# Nanobody substitutions at an acidic site on a winged helix protein

A glutamate at the end of a helix sat at the centre of this site on a winged helix DNA-binding protein from Selenomonas, in contact with four consecutive CDR2 residues of the starting nanobody. All structures and outcomes here were predicted by computer, and none was checked in the lab.

Target sequence: MIMETLSTPNLSQKFIETLMLIHNNFYRQTKVPIPLNQFGVLMIVLTEEAVSITEISHILKISKQQMTTVIDKLVKNRLVQKQADINDRRRFVITLTPAGKQIIDDQNEIVRKRFTERIQHLTAAEKAKLGDAISNFNSLVEKMFAN

Starting nanobody: QVQLQESGGGLVQPGSSLRLSCAASGFTFRFYRMHWVRQAPGKGPEWVSIIRAMTGRKNYATSVKGRFSISRDNPSKTLYLQMNSLRPEDSAVYYCARPDPGVRFRIRAISDFAYRGQGTQVTVSS

Computed backbone of the complex, before any changes:
Amino acid sequence: MIMETLSTPNLSQKFIETLMLIHNNFYRQTKVPIPLNQFGVLMIVLTEEAVSITEISHILKISKQQMTTVIDKLVKNRLVQKQADINDRRRFVITLTPAGKQIIDDQNEIVRKRFTERIQHLTAAEKAKLGDAISNFNSLVEKMFAN
Amino acid sequence: QVQLQESGGGLVQPGSSLRLSCAASGFTFRFYRMHWVRQAPGKGPEWVSIIRAMTGRKNYATSVKGRFSISRDNPSKTLYLQMNSLRPEDSAVYYCARPDPGVRFRIRAISDFAYRGQGTQVTVSS
């Protein structure tokens, strides 16, 4: 088999196959105890530490009305809190509770454990290749979405 | 392997400006909020500034607000600290740091940051 050059259609198909491999092997059997849209909000709040409803709605490209509904459910379940912004008391920010963080930590631990178990099937050289491949992939995807 | 390297420090007179840089590698820089912290000889570490990953929102310690400006360039994986109107009390080793997600901001030692650089010395004296 000769693979000297990948056309854009062929490269896009390889990308879809990569997504399928990751999903089927790392995520298919994991169960997140909340709807995925709520989990996505928790991840943003974790990353940003404190973030407004408006900022989250822009990141996720969801209307502010829809985002308010999602946030209200998360607050009711005590996964996030609304707080006045220390730096601007006119605005409110969303912060993560210990329970909200635990949901994220549990999911990440499942993925990390599965990866750690499966990587043992690789030689040291193959682990290095995988590390390089992941780093290059991340760098190029980041470039694809740079303004 | 996460690496952070600070540069741009030096010996300057009061009122001068300096621009610090921090080159990041070994992780996806744009996913992480980043901090500047500093430590003067014989003193505990002092948090200086934060810039957030997705929003770009910035905060500053009261001691530097209005004089320092944090920024980042995600394509070049570089963090910056523009320091204007430098004072002798700004003299310290400056570190850039990537805290773990979800870790509350609380600094008792430079070692509290799992990922930090070696630091760059800023000395402000007449």
């Amino acid at each position: 088999m000769i693979m000297e050059t990948l056309s854009t259609p062929n490269l896009s198909q390889k990308f879809i196959e990569t997504l399928m491999l990751i999903h089927n092997n790392f995520y298919r059997q994991t169960k997140v105890p909340i709807p995925l849209n709520q989990f996505g909000v928790l991840m943003i709040v974790l990353t940003e530490e404190a973030v407004s409803i408006t900022e989250i709605s822009h990141i996720l490209k969801i209307s502010k009305q829809q985002m308010t509904t999602v946030i209200d459910k998360l607050v009711k379940n005590r996964l996030v809190q609304k707080q006045a912004d220390i730096n601007d008391r006119r605005r409110f920010v969303i912060t993560l509770t210990p329970a909200g963080k635990q949901i994220i930590d549990d999911q990440n631990e499942i993925v990390r454990k599965r990866f750690t178990e499966r990587i043992q099937h690789l030689t040291a050289a193959e682990k290095a290749k995988l590390g390089d491949a992941i780093s290059n992939f991340n760098s190029l995807v980041e470039k694809m979405f740079a303004n | 392997q996460v690496q952070l390297q600070e540069s741009g420090g030096g010996l300057v007179q009061p009122g001068s400006s300096l621009r610090l840089s921090c080159a990041a590698s070994g992780f996806t820089f744009r996913f992480y909020r980043m901090h500047w912290v500093r430590q003067a000889p014989g003193k505990g570490p002092e948090w200086v500034s934060i810039i957030r990953a997705m929003t770009g929102r910035k905060n500053y310690a009261t001691s530097v607000k209005g004089r320092f400006s944090i920024s980042r360039d995600n394509p070049s994986k570089t963090l910056y600290l523009q320091m204007n109107s430098l004072r002798p009390e700004d003299s310290a080793v400056y570190y850039c740091a990537r805290p773990d997600p979800g870790v509350r901001f609380r600094i008792r030692a430079i070692s509290d940051f799992a990922y930090r650089g070696q630091g760059t010395q800023v000395t402000v004296s007449s």

Numbering runs sequentially along each chain and follows no antibody scheme. The central glutamate was the target's Glu48, and the site also included its Glu49, Glu55 and Glu142. The starting nanobody served as the current lead until a mutant outranked it.

## The CDR1 and CDR2 arginines and the target's glutamates

The first mutant was Arg57Ala/Arg104Lys. In CDR2, Arg57 formed a salt bridge with target Glu55 and a hydrogen bond to the backbone of target Ala50, while lying near the like-charged target Arg91. Arg104 in CDR3 had no steady partner. The mutant ranked far worse and could not be placed reliably on the target. Alanine has neither arginine's charge nor its reach, which made position 57 the likelier cause, though the two substitutions were not separated.

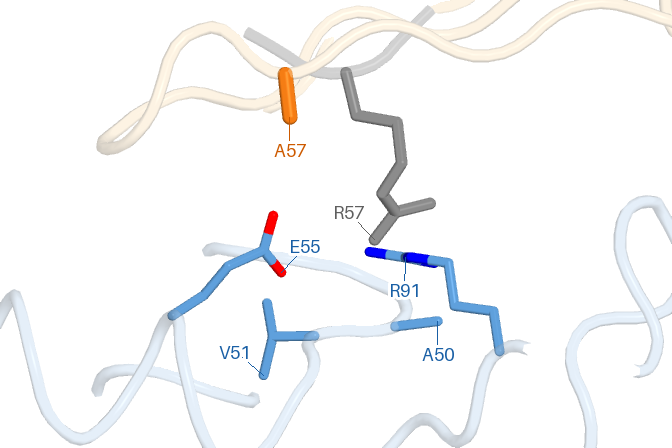
Arg57Ala beside target Ala50, Glu55 and Arg91, with the old side chain gray, the new one orange and the target's residues blue. Only one of the repeated predictions is pictured each time, with dashes for its possible hydrogen bonds; the discussion ignores those that don't recur across predictions.

Arg33Thr replaced a CDR1 residue that formed a salt bridge with target Glu49. This single substitution ranked far worse. No dependable binding mode emerged, suggesting that a long, positive side chain suited this acidic stretch much better than a short, neutral one.

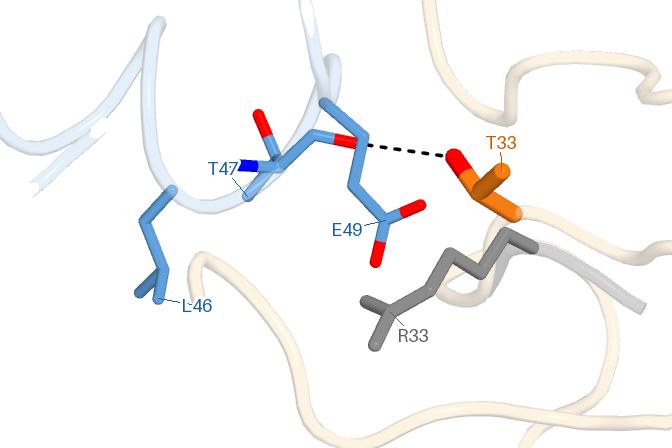
Arg33Thr with target Leu46, Thr47 and Glu49.

Also in CDR1, Arg30Glu changed a residue that lay against target Glu142 and paired with its charge. The mutant ranked worse than the current lead, and its placement was uncertain. Repulsion between the two carboxylates was a plausible reason.

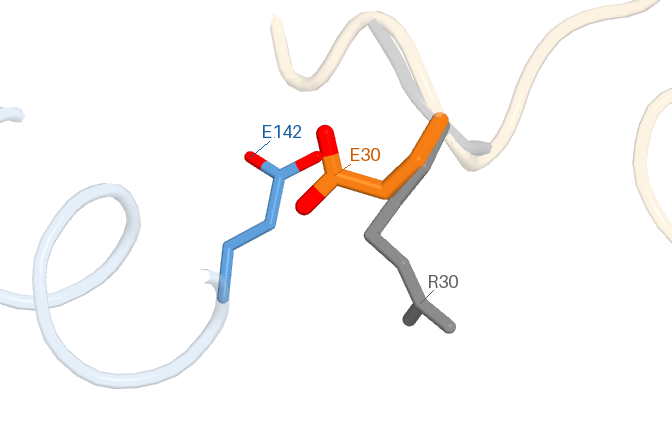
Arg30Glu near target Glu142, with the mutant laid onto the earlier design's pose.

Phe31Leu/Arg52Gly/Ile107Pro involved all three CDRs. Binder Arg52 rested on target Glu48, hydrogen-bonded to its backbone and made a salt bridge with target Glu49. Binder Phe31 only grazed target Thr47, and Ile107 made no consistent contact. Together the substitutions ranked worse, leaving no trustworthy complex. Glycine removed the best-connected side chain of the three, although proline could also have distorted CDR3.

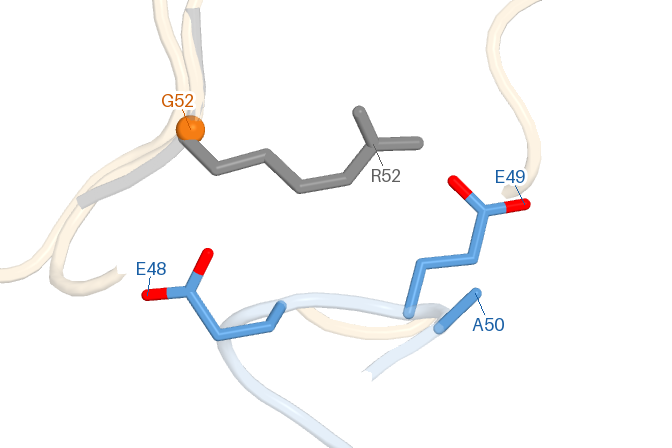
Arg52Gly with target Glu48, Glu49 and Ala50.

Arg52Asn altered that same partner of target Glu48 and Glu49 by itself. It ranked worse, again without a well-defined orientation. Asparagine can donate hydrogen bonds, so the position probably needed length or positive charge as well.

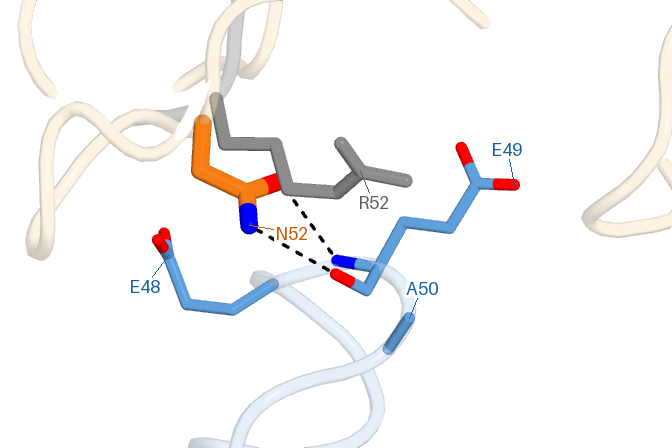
Arg52Asn with target Glu48, Glu49 and Ala50.

## The CDR2 methionine and the charges around it

Arg33Leu/Met54Lys changed the arginine paired with target Glu49 and a CDR2 methionine that nestled among target Ile44, Thr47, Glu48 and Ile59. The methionine's backbone also hydrogen-bonded to Glu48. This pair ranked far worse, and no convincing complex was predicted. A charged lysine between two isoleucines would probably be costly, but replacing Arg33 alone had already caused a large drop.

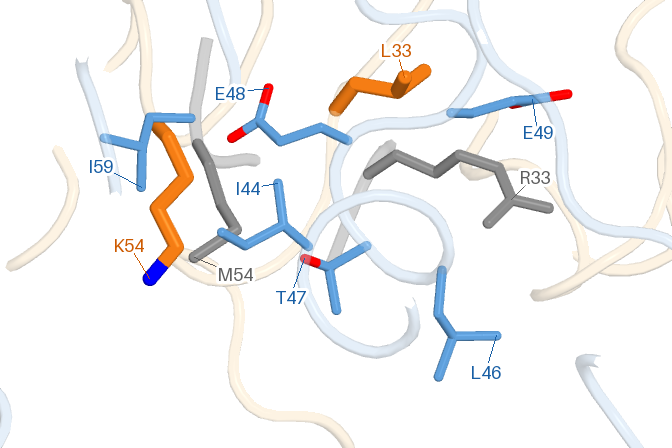
Arg33Leu/Met54Lys among target Ile44, Thr47, Glu48, Glu49 and Ile59.

In Arg33Ser/Gly102Pro, the partner of target Glu49 was replaced along with a CDR3 glycine that brushed target Lys101. The result ranked worse and had no reliable placement. It fitted a preference for arginine at position 33, though the contacts did not explain why the drop was smaller than with threonine.

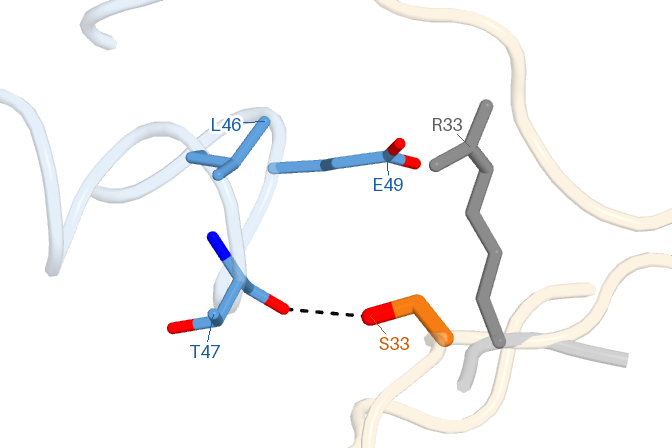
Arg33Ser with target Leu46, Thr47 and Glu49.

Arg30His/Met54Arg/Arg57Trp changed the residues facing the target's Glu142, its Ile44 and Ile59 patch, and its Glu55, respectively. The combination ranked far worse. Its binding mode was unresolved, and blame could not be assigned, since it removed two salt-bridging arginines while putting a charge on a largely nonpolar patch.

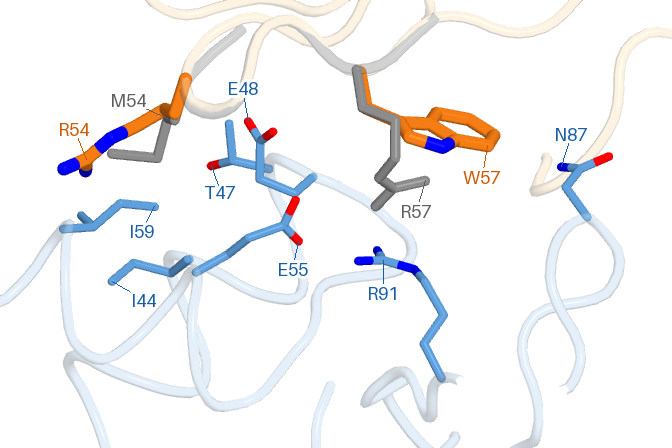
Met54Arg/Arg57Trp near target Ile44, Glu48, Glu55, Ile59 and Arg91, with the mutant laid onto the earlier design's pose.

Next came Arg57Gln/Gly102Tyr, at the arginine that reached target Ala50 and Glu55 and the glycine that skimmed target Lys101. It ranked far worse, with no clear fit to the target. Neutral glutamine cannot form a salt bridge, and tyrosine may have crowded CDR3.

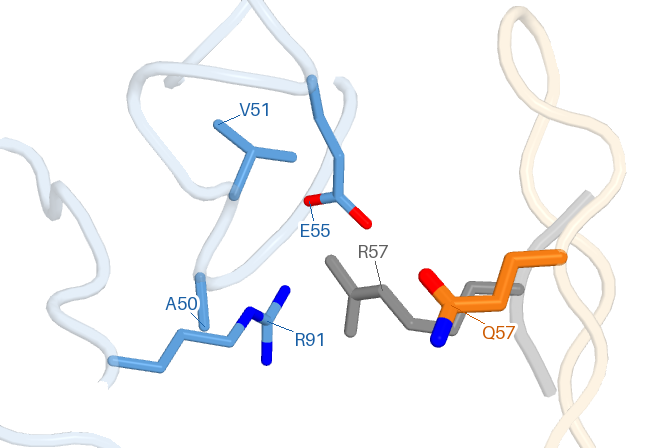
Arg57Gln with target Ala50, Val51, Glu55 and Arg91.

Arg57Gln/Gly102Gln changed the same two contacts, this time with a slimmer residue near target Lys101. This mutant also ranked far worse and lacked a credible placement. Tyrosine's bulk was therefore unlikely to be the whole explanation, but both mutants had lost glycine's flexibility along with the arginine.

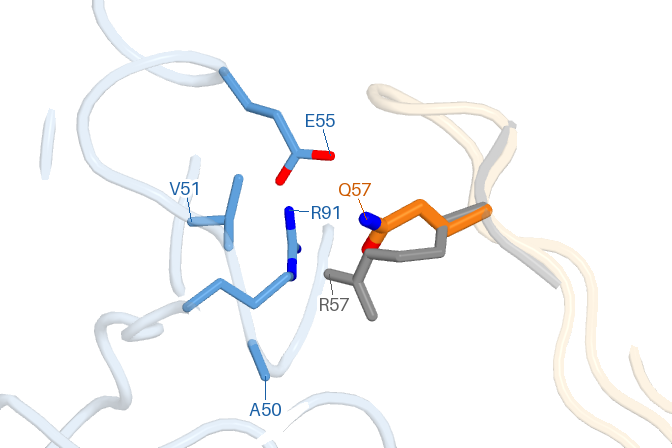
Arg57Gln near target Ala50, Glu55 and Arg91, with the mutant laid onto the earlier design's pose.

Met54Lys/Arg57Ala stayed within CDR2, replacing the methionine on target Ile44 and Ile59 and the arginine paired with target Glu55. It ranked worse, so the starting nanobody remained the current lead. The mutant sat differently on the target, with the Lys54 backbone hydrogen-bonded to target Glu49 and Ala57 making no lasting contact. The original orientation apparently depended on at least one of the replaced side chains.

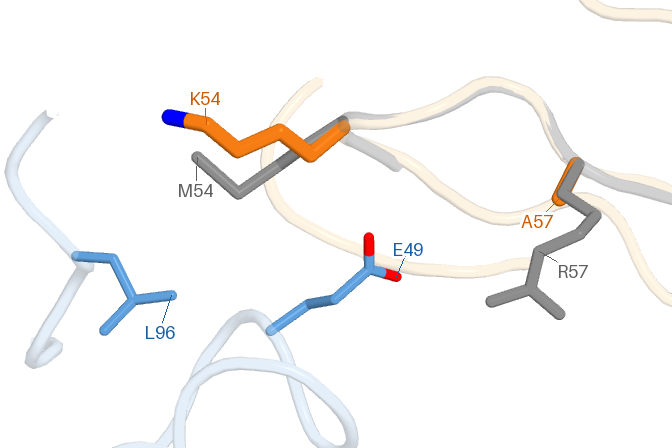
Met54Lys/Arg57Ala with target Glu49 and Leu96, with the old binder laid onto the new pose.

## CDR3 and CDR2 along target Leu46 to Ala50

Pro101Phe replaced a CDR3 proline that leaned on target Leu46. It ranked better and became the current lead. Binder Phe101 covered both Leu46 and Thr47 of the target, and its backbone hydrogen-bonded to target Lys101, as did that of binder Val103. Binder Arg104 now lay against target Asp105 and hydrogen-bonded to its backbone. The larger ring probably improved the packing, while removing proline may have freed the loop's backbone. Binder Arg33 lost its salt bridge to target Glu49, so that arginine's value seemed to go beyond one ion pair.

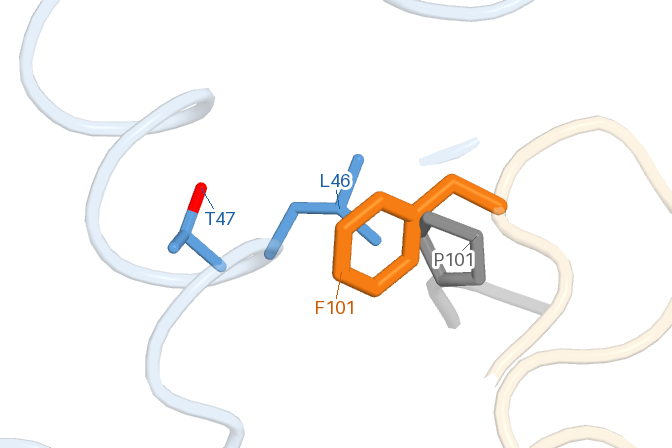
Pro101Phe with target Leu46 and Thr47.

Arg52Lys/Ile107Arg was built on that design, in which Arg52 still engaged target Glu48 and Glu49, and Ile107 now rested on target Thr97, Pro98 and Lys101. The pair ranked better and was carried forward. Lys52 lacked the salt bridge, but stayed against target Glu48 and hydrogen-bonded to the backbones of both Glu48 and Ala50. Arg107 only brushed target Pro98 and Gln102.

Elsewhere, binder Arg57, Asn59 and Ile110 gained packing against target Arg91, Asn87 and Leu46, respectively, while the recent contacts of binder Val103 and Arg104 disappeared. Unlike glycine or asparagine, lysine kept a positive group on a long chain, which plausibly suited the target's backbone carbonyls. Neither substitution was tested alone, however.

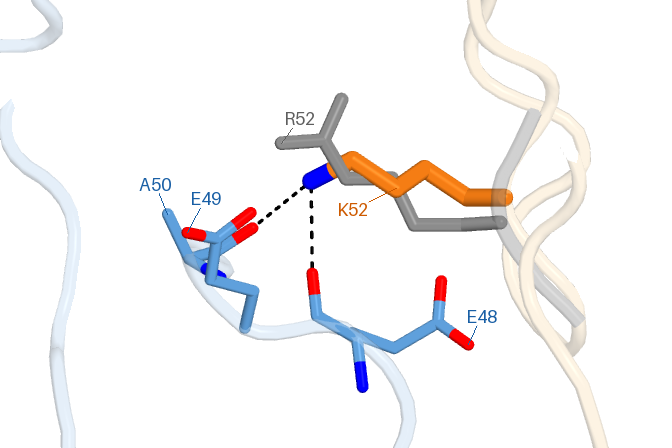
Arg52Lys with target Glu48, Glu49 and Ala50.

## CDR1 at the target's C-terminal helix

Arg30Ser/Phe31Met/Arg104Asn followed. In the current lead, Arg30 lay on target Glu142, bonded to it through the binder's backbone, and also hydrogen-bonded to the backbone of target Phe145. Phe31 scarcely reached target Thr47, and Arg104 had no stable partner. This mutant ranked better, and all three substitutions were kept.

Ser30 preserved both contacts with target Glu142 and added a side-chain hydrogen bond to it, and the backbone of binder Phe29 bonded to it too. Met31 remained marginal, and Asn104 made no steady contact. A small hydroxyl side chain may have let CDR1 settle around the carboxylate, although the credit could not be assigned to serine alone.

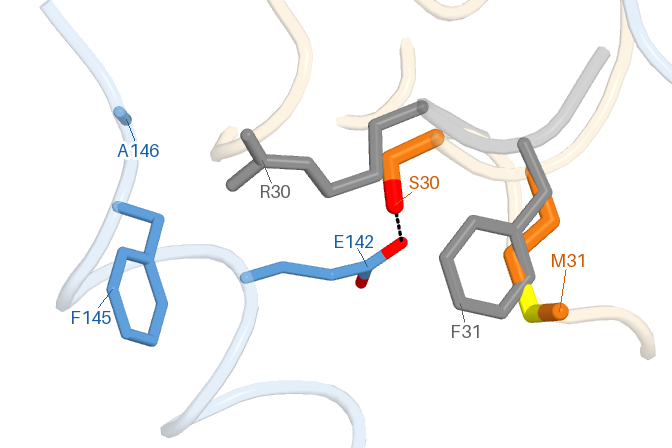
Arg30Ser/Phe31Met with target Glu142, Phe145 and Ala146.

## CDR3 at target Leu46

Phe101Pro restored the original proline where phenylalanine contacted target Leu46 and made a backbone hydrogen bond to target Lys101. The reversion ranked worse, so phenylalanine stayed. Pro101 still touched Leu46, but the nanobody shifted, the hydrogen bond vanished, and binder Ile110 came away from target Leu46 and Lys101. The salt bridge between binder Arg33 and target Glu49 returned without making up the difference. Phenylalanine thus appeared to help position the surrounding loop.

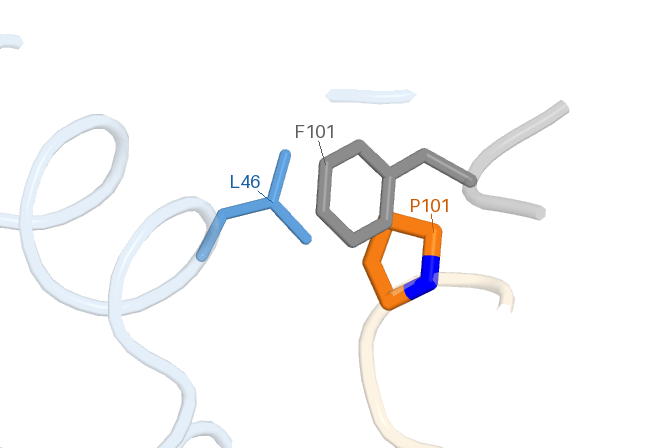
Phe101Pro beside target Leu46, with the old binder laid onto the new pose.

## The whole interface

The best design carried Arg30Ser/Phe31Met/Arg52Lys/Pro101Phe/Arg104Asn/Ile107Arg. It ranked far better than the start, and its interface was predicted with confidence.

Final nanobody: QVQLQESGGGLVQPGSSLRLSCAASGFTFSMYRMHWVRQAPGKGPEWVSIIKAMTGRKNYATSVKGRFSISRDNPSKTLYLQMNSLRPEDSAVYYCARPDFGVNFRRRAISDFAYRGQGTQVTVSS

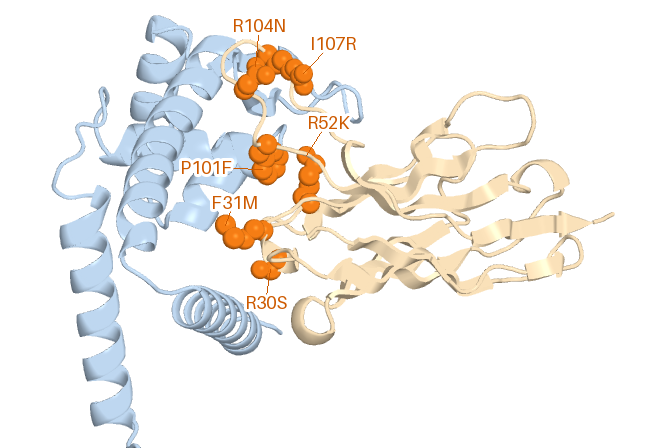
The final complex, with the target pale blue, the binder pale orange and the side chains that differ from the start as orange spheres.

The predictions favored long, positive binder side chains around the target's acidic cluster. Arg33 lay against target Glu49 and hydrogen-bonded to the backbones of Leu46 and Thr47, Lys52 reached the target backbone at Glu48 and Ala50, and Arg57 paired with target Glu55. The backbone of binder residues 53 to 55, with the Thr55 hydroxyl, held the central Glu48.

On either side, they favored nonpolar packing, with binder Met54 on target Ile44 and Ile59 and binder Phe101 on target Leu46. A small hydrogen-bond donor at binder position 30 suited target Glu142. The case for Phe101 was the clearest, because it was tested alone in both directions, whereas Met54 and Arg57 were only ever replaced alongside other residues.

The predictions argued against an acid at binder position 30, shorter neutral residues at 33, 52 or 57, proline at 101 and, more tentatively, a positive charge at 54.